Nanobody mutations against a plasmid stabilization system protein

The target is a plasmid stabilization system protein from Hyphomicrobiales.

Target sequence: MKLLVAEAAQADLQRLHTFLSDVNLESAHRAVAAITNAIDSLDLFPDRGRPSPIPFIRELIVPFGSSNYVVRYTHNAERDELIVLRIWHGRESRE

Starting nanobody, numbered sequentially along the chain: QVQLQESGGGLVQAGGSLRLSCAASGRTSGIKIMGWFRQAPGKEREFVAAVELRVGLTYYADSVKGRFTISRDNAKNTVFLQMNSLKPEDTAVYYCAGSDRSDIETFRARPDYWGKGTQVTVSS

Predicted starting complex, target first:
């Protein structure tokens, strides 16, 4: 399966890492690792994210501490392709 | 097995630039972080820069921030280190390194794979 991370999602993760690093560097590293490991799991389980209101778009919830991160992605089974579109913190409510 | 091959080292005057390349070959599908360390004569090997290959997040040692840029070419399993504004203190053997884990602290402490190194010499 071909798994791609869109530029917007890469920028999202850089922003999250920078924000968390200003608060606690160790937590920033653990959060990034948790998100990256969750994205890696989609190689084996591409449909584990929940369906979203937008057709063909799924959201993978990544628990972290008392909150979570959301990985929004699309999976095209015919092309065997998965594209990570956006990443955000559950309390940010950013679209 | 994984093999890492560096290139692009050489001699350059202070203030100059060099671009290092590291190509990964072999069973590369498990590599999650690639990056660079350096070792000056008589000193311990130190971390320089790394990039997480899936999501593209980059990390830099404080001594090189703003001067060095790490990047990757996913299609070629290759990472690059663009070194600008070089100083004599940057003189070292530069080693490519890789890790099967996505945790940067583990990469900084104990990468899984090492290249043979390439000499960078910055003259004043």
């Amino acid at each position: 399966m071909k798994l791609l991370v869109a530029e917007a999602a890469q920028a999202d993760l850089q922003r999250l890492h920078t924000f968390l690093s200003d608060v606690n560097l160790e937590s920033a590293h653990r959060a990034v690792a948790a998100i990256t490991n969750a994205i890696d799991s989609l190689d084996l389980f591409p449909d584990r994210g929940r369906p979203s209101p937008i057709p063909f778009i799924r959201e993978l919830i990544v628990p972290f501490g008392s909150s979570n991160y959301v990985v929004r992605y699309t999976h095209n089974a015919e092309r065997d392709e998965l594209i990570v579109l956006r990443i955000w913190h559950g309390r940010e409510s950013r679209e | 097995q994984v093999q890492l091959q560096e290139s692009g080292g050489g001699l350059v005057q202070a203030g100059g630039s060099l671009r290092l390349s590291c190509a990964a070959s072999g069973r590369t599908s498990g590599i999650k972080i690639m990056g660079w360390f350096r070792q000056a004569p008589g000193k311990e090997r130190e971390f320089v820069a790394a990039v997480e290959l899936r999501v593209g997040l980059t990390y830099y040692a404080d001594s090189v921030k703003g001067r060095f840029t790490i990047s990757r070419d996913n299609a070629k399993n290759t990472v690059f280190l663009q070194m600008n504004s070089l100083k004599p203190e940057d003189t070292a053997v530069y080693y490519c390194a890789g890790s099967d884990r996505s945790d940067i602290e583990t990469f900084r402490a104990r990468p899984d794979y090492w290249g043979k190194g390439t000499q960078v010499t910055v003259s004043s």

All structures and binding outcomes here are computed predictions, not measurements.

1. If you try K32L in the binder, what outcome for binding do you anticipate? Prediction: a large decline. In the starting design, Lys32 of CDR1 forms a salt bridge with the target's Asp40. Leucine has no charge to offer that carboxylate, and the variant cannot be placed on the target with confidence. The lost charge pairing is a likely cause, though there is no reliable structure to confirm it. The starting design remains the current lead.

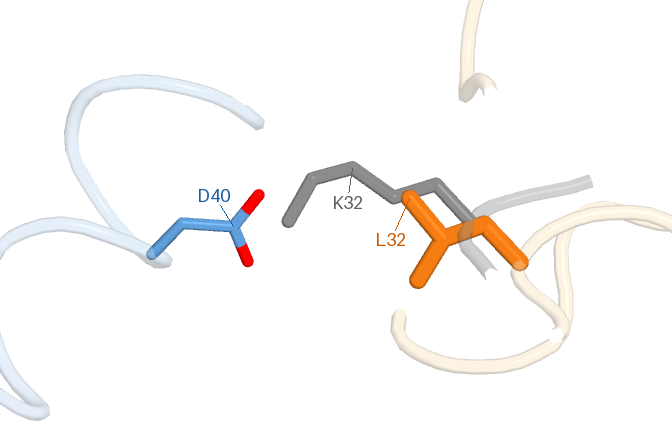
K32L beside the target's Asp40, with the old side chain in gray, the new one in orange and target residues in blue. Throughout, dashed lines are the polar contacts of just the one model drawn; a bond that most other predictions lack is treated as absent in the text.

2. Is there any binding penalty from S102Y? Prediction: none; it is a bonus. Ser102, in CDR3, lies against the target's Thr36 and hydrogen-bonds to Asn37. Tyrosine spreads across Ala33, Thr36, Asn37 and Asp40, and its hydrogen bond goes to Asp40 instead. Elsewhere, binder Arg54 trades contact with the target's Val5 for Thr36, and binder Val55 reaches the target's Gln10. The gain plausibly comes from a broad ring that covers the helix surface while its hydroxyl finds a polar partner. S102Y is carried forward in the current lead.

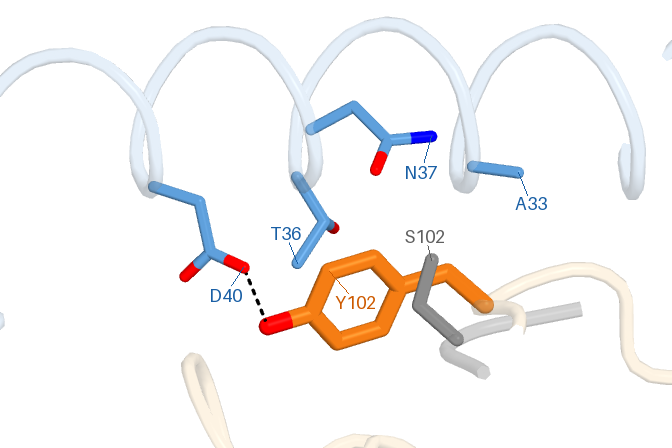
S102Y with the target's Ala33, Thr36, Asn37 and Asp40.

3. Is the K32W variant affinity-enhancing, affinity-reducing or neutral toward the target? Prediction: strongly affinity-reducing. Tryptophan removes the salt bridge between binder Lys32 and the target's Asp40, and again no dependable binding arrangement emerges. An aliphatic and an aromatic replacement fare similarly, which suggests that hydrophobic bulk cannot stand in for the positive charge. Lys32 stays.

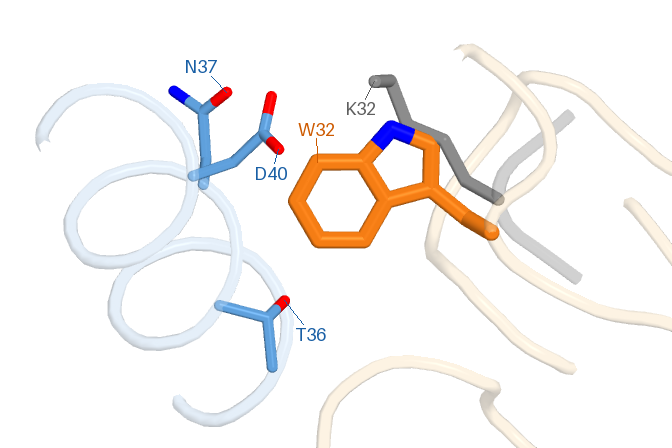
K32W with the target's Thr36, Asn37 and Asp40.

4. Does E52N leave the binder binding better or worse than the current lead? Prediction: better. Glu52, in CDR2, only rests against the target's Thr36, whereas asparagine forms a hydrogen bond with it. Binder Arg54 also regains the target's Val5, while binder Val55 loses Gln10. A short, neutral amide seems well matched to the threonine hydroxyl, and removing a negative charge near an acidic part of the target may help too. The current lead now carries E52N+S102Y.

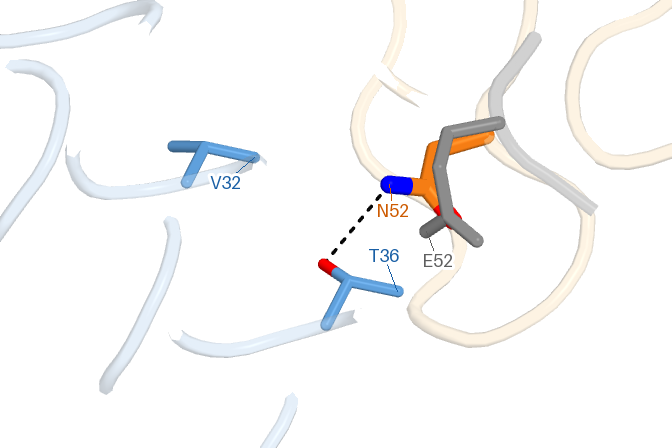
E52N with the target's Val32 and Thr36.

5. Does L57W favour or disfavour binding to the target? Prediction: it strongly disfavours binding. Leu57, in CDR2, nestles against the target's Gln14, His17 and Val32. Tryptophan keeps Gln14 and His17 but loses the hydrophobic contact with Val32. Packing also disappears between binder Arg54 and target Val5, and between binder Glu105 and target His29. The rigid indole is probably too large for the space leucine fills, and shifts the binder as a result. Leu57 is retained.

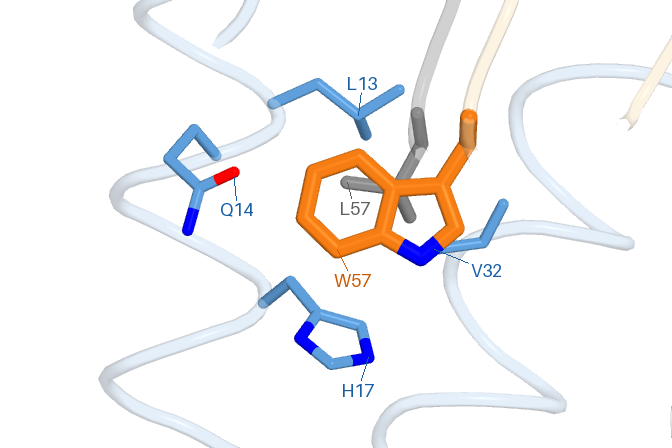
L57W with the target's Leu13, Gln14, His17 and Val32.

6. What is the binding consequence of R54Y or two? Prediction: steep decline. Arg54, in CDR2, does two jobs in the current lead. It packs against the target's Leu3, Val5, Thr36 and Ile39, and its charged tip forms salt bridges with Asp40 and Asp43. With tyrosine, the modelling finds no trustworthy complex. A ring can offer nonpolar surface, but it presumably cannot replace arginine's flexible reach and positive charge. The mutation is dropped.

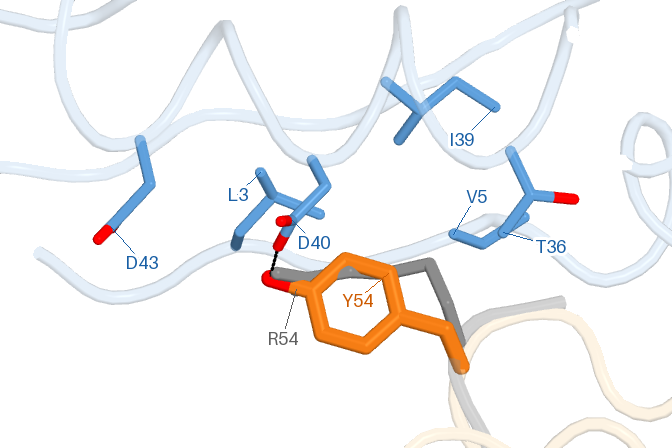
R54Y with the target's Leu3, Val5, Thr36, Ile39, Asp40 and Asp43.

7. What would you expect Y102Q to do to binding? Prediction: a decline. Glutamine keeps a hydrogen bond to the target's Asp40, adds one to Thr36, and lies against Thr36 and Asn37. However, it gives up tyrosine's packing on Ala33 and Asp40. Binder Asn52 also loses its hydrogen bond to Thr36, and binder Arg54 parts from the target's Val5 and Thr36. Hydrogen bonding at position 102 apparently does not make up for losing the ring and disturbing its neighbours. Tyr102 stays.

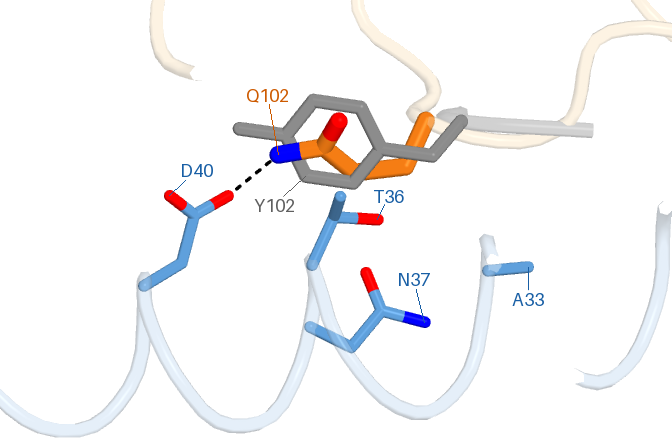
Y102Q with the target's Ala33, Thr36, Asn37 and Asp40.

8. Does G56S cost any binding? Prediction: no, and it brings no bonus either. Gly56, in CDR2, only grazes the target's Gln10, and serine does the same. The position appears to lie at the rim of the interface, where a small side chain fits without finding a useful partner. The current lead keeps glycine.

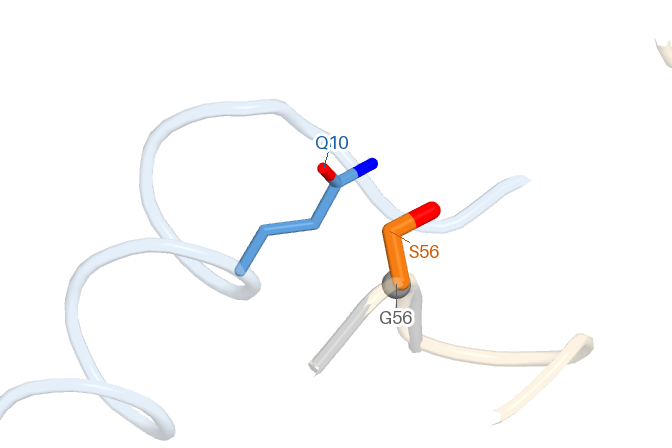
G56S beside the target's Gln10.

9. How would you classify N52H: affinity-enhancing, affinity-reducing or neutral? Prediction: affinity-reducing. Histidine leans on the target's Val32 and does not make asparagine's hydrogen bond to Thr36. At the same time, binder Arg54 loses its packing against the target's Val5, Thr36 and Ile39. Both glutamate and histidine are larger than asparagine and miss that hydrogen bond, so the site seems to prefer a compact polar group. Asn52 is kept.

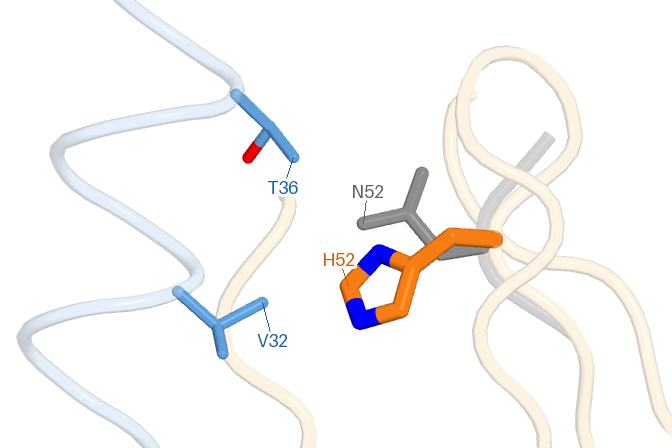
N52H with the target's Val32 and Thr36.

10. With I104L, is binding better or worse than in the current lead? Prediction: neither; it looks about equal. Ile104, in CDR3, sits against the target's His29, and leucine takes over that contact. Binder Arg54 loses its packing with target Val5, and binder Glu105 its packing with His29, at no evident cost. Either branched hydrophobic side chain seems adequate next to the histidine ring. The mutation is not carried forward.

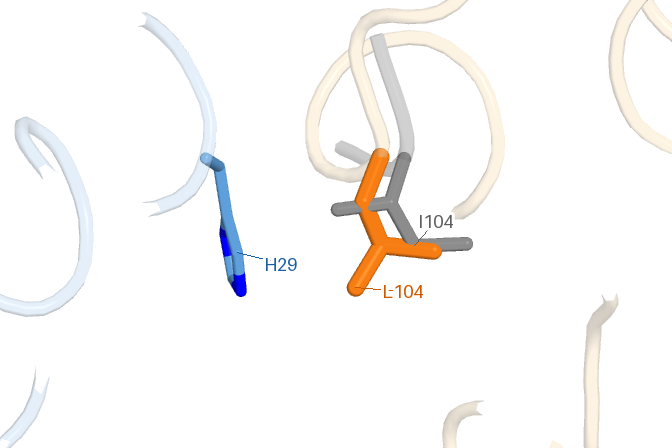
I104L beside the target's His29.

11. Is binding favoured or disfavoured by Y102D? Prediction: it is heavily disfavoured. Aspartate hydrogen-bonds to the target's Thr36, but it loses tyrosine's packing and puts a negative charge close to the target's Asp40, formerly a hydrogen-bond partner. Binder Asn52 loses its bond to Thr36, and binder Arg54 loses Val5 and Thr36. New hydrogen bonds between binder Thr58 and target Gln14, including one through the backbone, do not compensate. Charge repulsion probably explains why this fares worse than neutral glutamine. The current lead is unchanged.

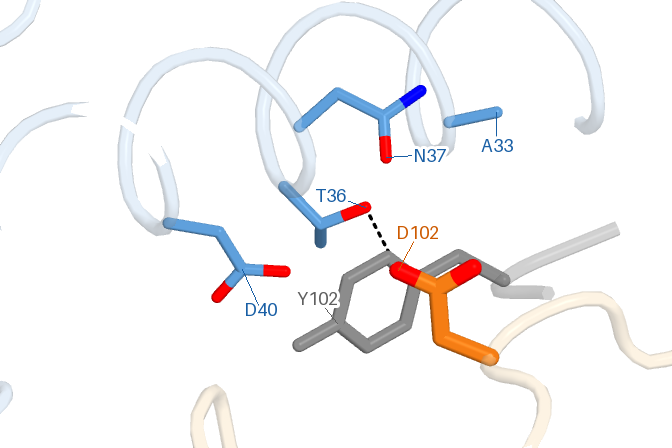
Y102D with the target's Ala33, Thr36, Asn37 and Asp40.

12. What happens to binding with Y102F? Prediction: decline. Phenylalanine is tyrosine without the hydroxyl. It still covers the target's Thr36, Asn37 and Asp40, but the hydrogen bond to Asp40 and the contact with Ala33 are gone, and binder Arg54 slips off the target's Val5. Taken with the glutamine variant, this suggests that position 102 benefits from having both a ring and a hydrogen-bond donor. Tyrosine remains.

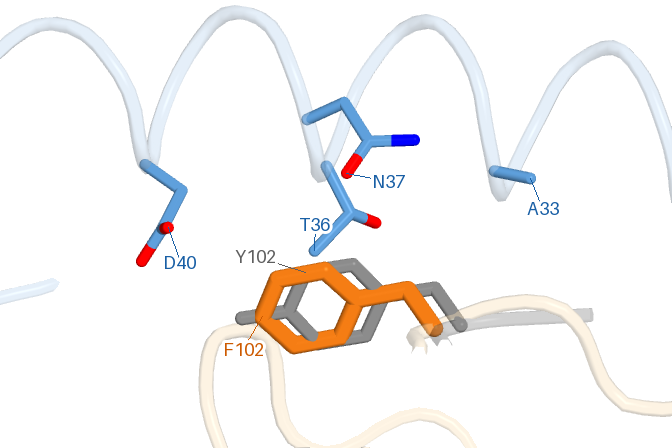
Y102F with the target's Ala33, Thr36, Asn37 and Asp40.

13. If you put Y59W into the binder, what do you anticipate for binding? Prediction: essentially no change. In the current lead, Tyr59 at the end of CDR2 only brushes the target's His17, His29 and Val32. Tryptophan is similarly loose against His17 and His29 and no longer reaches Val32. Neither ring engages the target closely, which is probably why the exchange matters so little. Tyr59 is left in place.

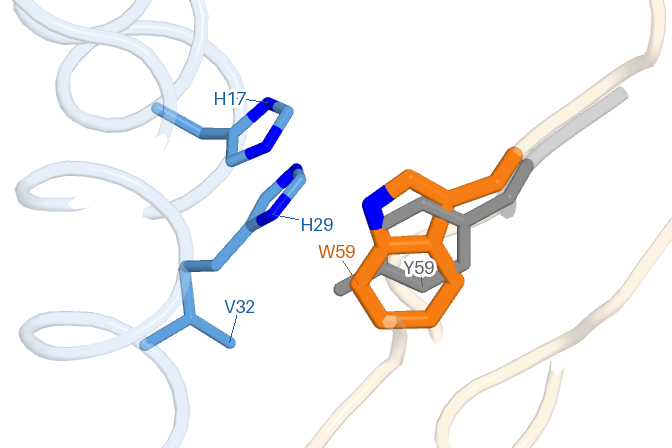
Y59W with the target's His17, His29 and Val32.

14. Any binding penalty from G56H? Prediction: none, and no gain either. Histidine turns glycine's glancing contact with the target's Gln10 into real packing, while binder Arg54 loses touch with the target's Val5. As with serine, the position tolerates a side chain without rewarding it, perhaps because a contact at the rim contributes little. The current lead still has Gly56.

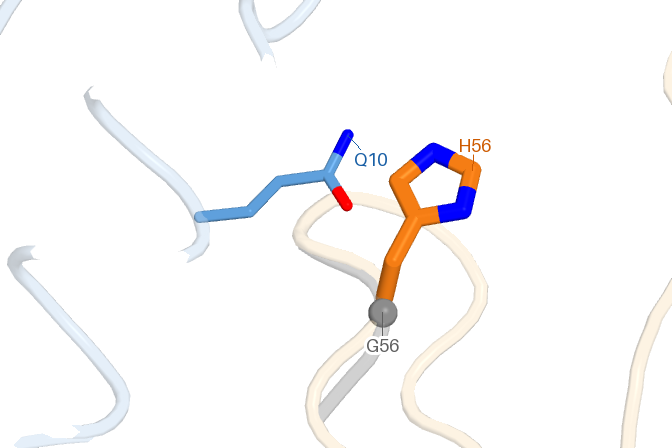
G56H beside the target's Gln10.

15. Would you call V55A affinity-enhancing, affinity-reducing or neutral? Prediction: neutral. Val55, in CDR2, makes a hydrophobic contact with the target's Leu13. The shorter alanine only skims Leu13 and Gln10. Close packing here therefore appears dispensable, at least when the replacement is small and nonpolar. With nothing gained, valine is retained.

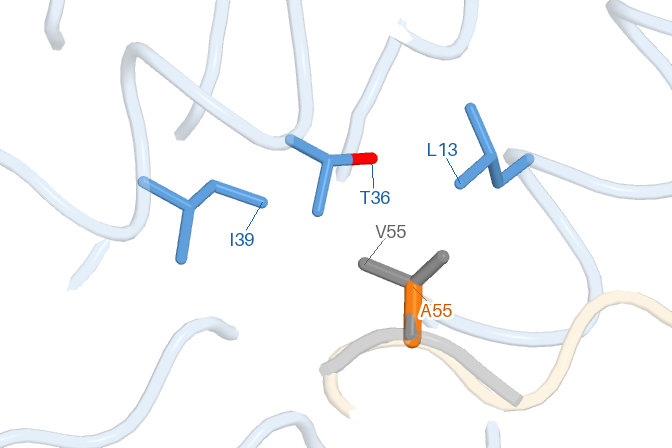
V55A with the target's Leu13, Thr36 and Ile39.

16. Does R101S make the binder better or worse at binding than the current lead? Prediction: neither; the two are about level. Arg101 lies in CDR3, right beside binder Tyr102, yet it has no persistent contact with the target, and neither does serine. Unlike those of binder Lys32 and Arg54, this positive charge has no partner on the target, which likely explains why it can go unnoticed. The mutation is not adopted.

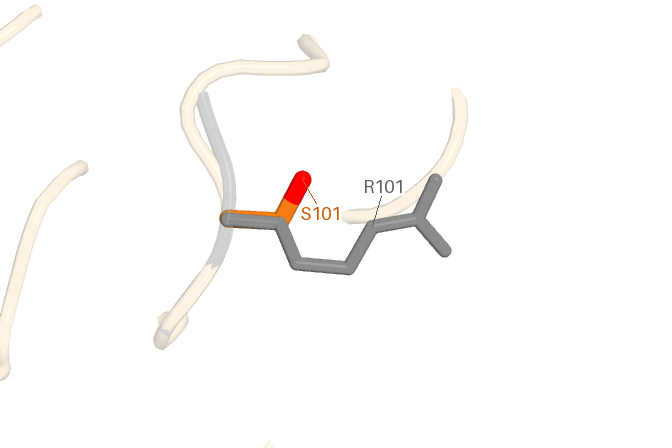
R101S, with no target residue close enough to be drawn.

17. Does V55T work for or against binding to the target? Prediction: strongly against it. Threonine has nearly the shape of valine, keeps the contact with the target's Leu13 and adds one with Thr36, so the contacts alone do not explain the drop. Since alanine is tolerated, polarity is a more plausible cause than size. A hydroxyl pressed against a hydrophobic surface may give up its water without gaining a hydrogen bond. Val55 stays.

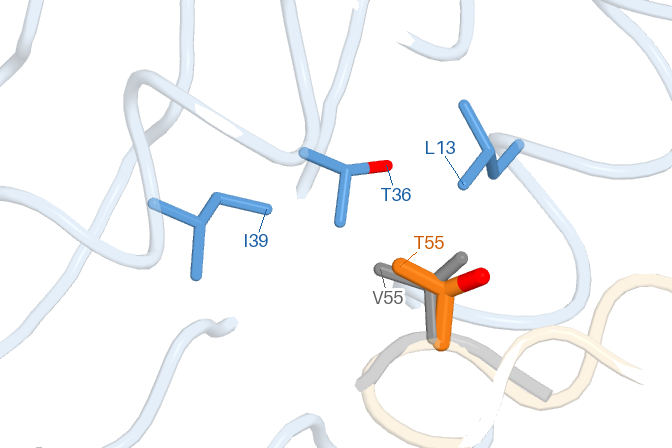
V55T with the target's Leu13, Thr36 and Ile39.

18. What verdict describes the binding consequence of E105D? Prediction: improvement. Glu105, in CDR3, both hydrogen-bonds to the target's His29 and packs against it, and aspartate does the same. The contacts therefore do not reveal the source of the gain. One possibility is that the shorter side chain holds its carboxylate in place with less flexibility to lose on binding. E105D joins the current lead.

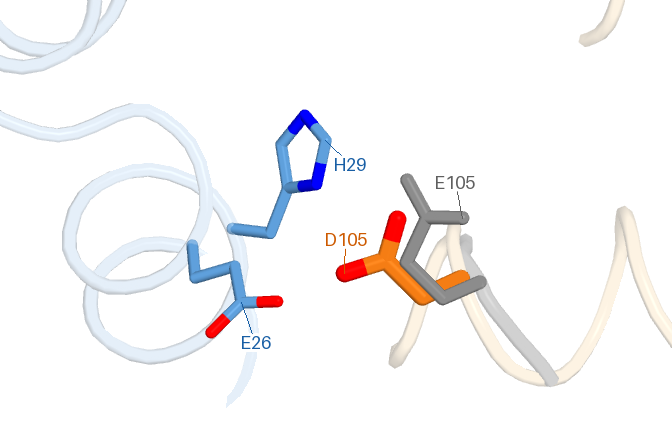
E105D with the target's Glu26 and His29.

The best design overall is E52N+S102Y+E105D. It is predicted to bind far better than the starting nanobody, and its interface is modelled with confidence.

Final sequence: QVQLQESGGGLVQAGGSLRLSCAASGRTSGIKIMGWFRQAPGKEREFVAAVNLRVGLTYYADSVKGRFTISRDNAKNTVFLQMNSLKPEDTAVYYCAGSDRYDIDTFRARPDYWGKGTQVTVSS

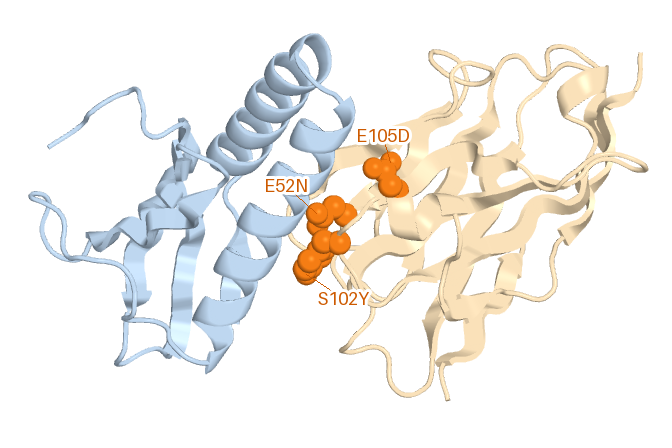
The whole final complex, with the target in pale blue, the binder in pale orange and the side chains that differ from the start as orange spheres.

For this target, the predictions favour positive charge facing the acidic pair Asp40 and Asp43. Binder Arg54 supplies it while also lying against the target's Leu3, Val5, Thr36 and Ile39. Binder Lys32 is also worth keeping: its salt bridge to Asp40 is not among the final model's main contacts, but both hydrophobic replacements bring large predicted losses.

Along the same target helix, the predictions favour tyrosine at binder position 102, whose ring covers Ala33, Thr36, Asn37 and Asp40 and whose hydroxyl can bond to Asp40. They favour a compact amide at 52 to hydrogen-bond with Thr36. The target's His29 is best served by a short acidic side chain at binder position 105, with isoleucine or leucine at 104. The remaining packing calls for modest nonpolar side chains: leucine at 57 against the target's Gln14, His17 and Val32, and valine or alanine at 55 near Leu13. Binder positions 56, 59 and 101 are indifferent to the mutations tried.

The changes to avoid, on these predictions, are removing the positive charge at binder position 32 or 54, placing an acid at 102 next to the target's Asp40, giving up either the ring or the hydroxyl of Tyr102, putting a bulky ring at 52 or 57, and introducing a hydroxyl at 55.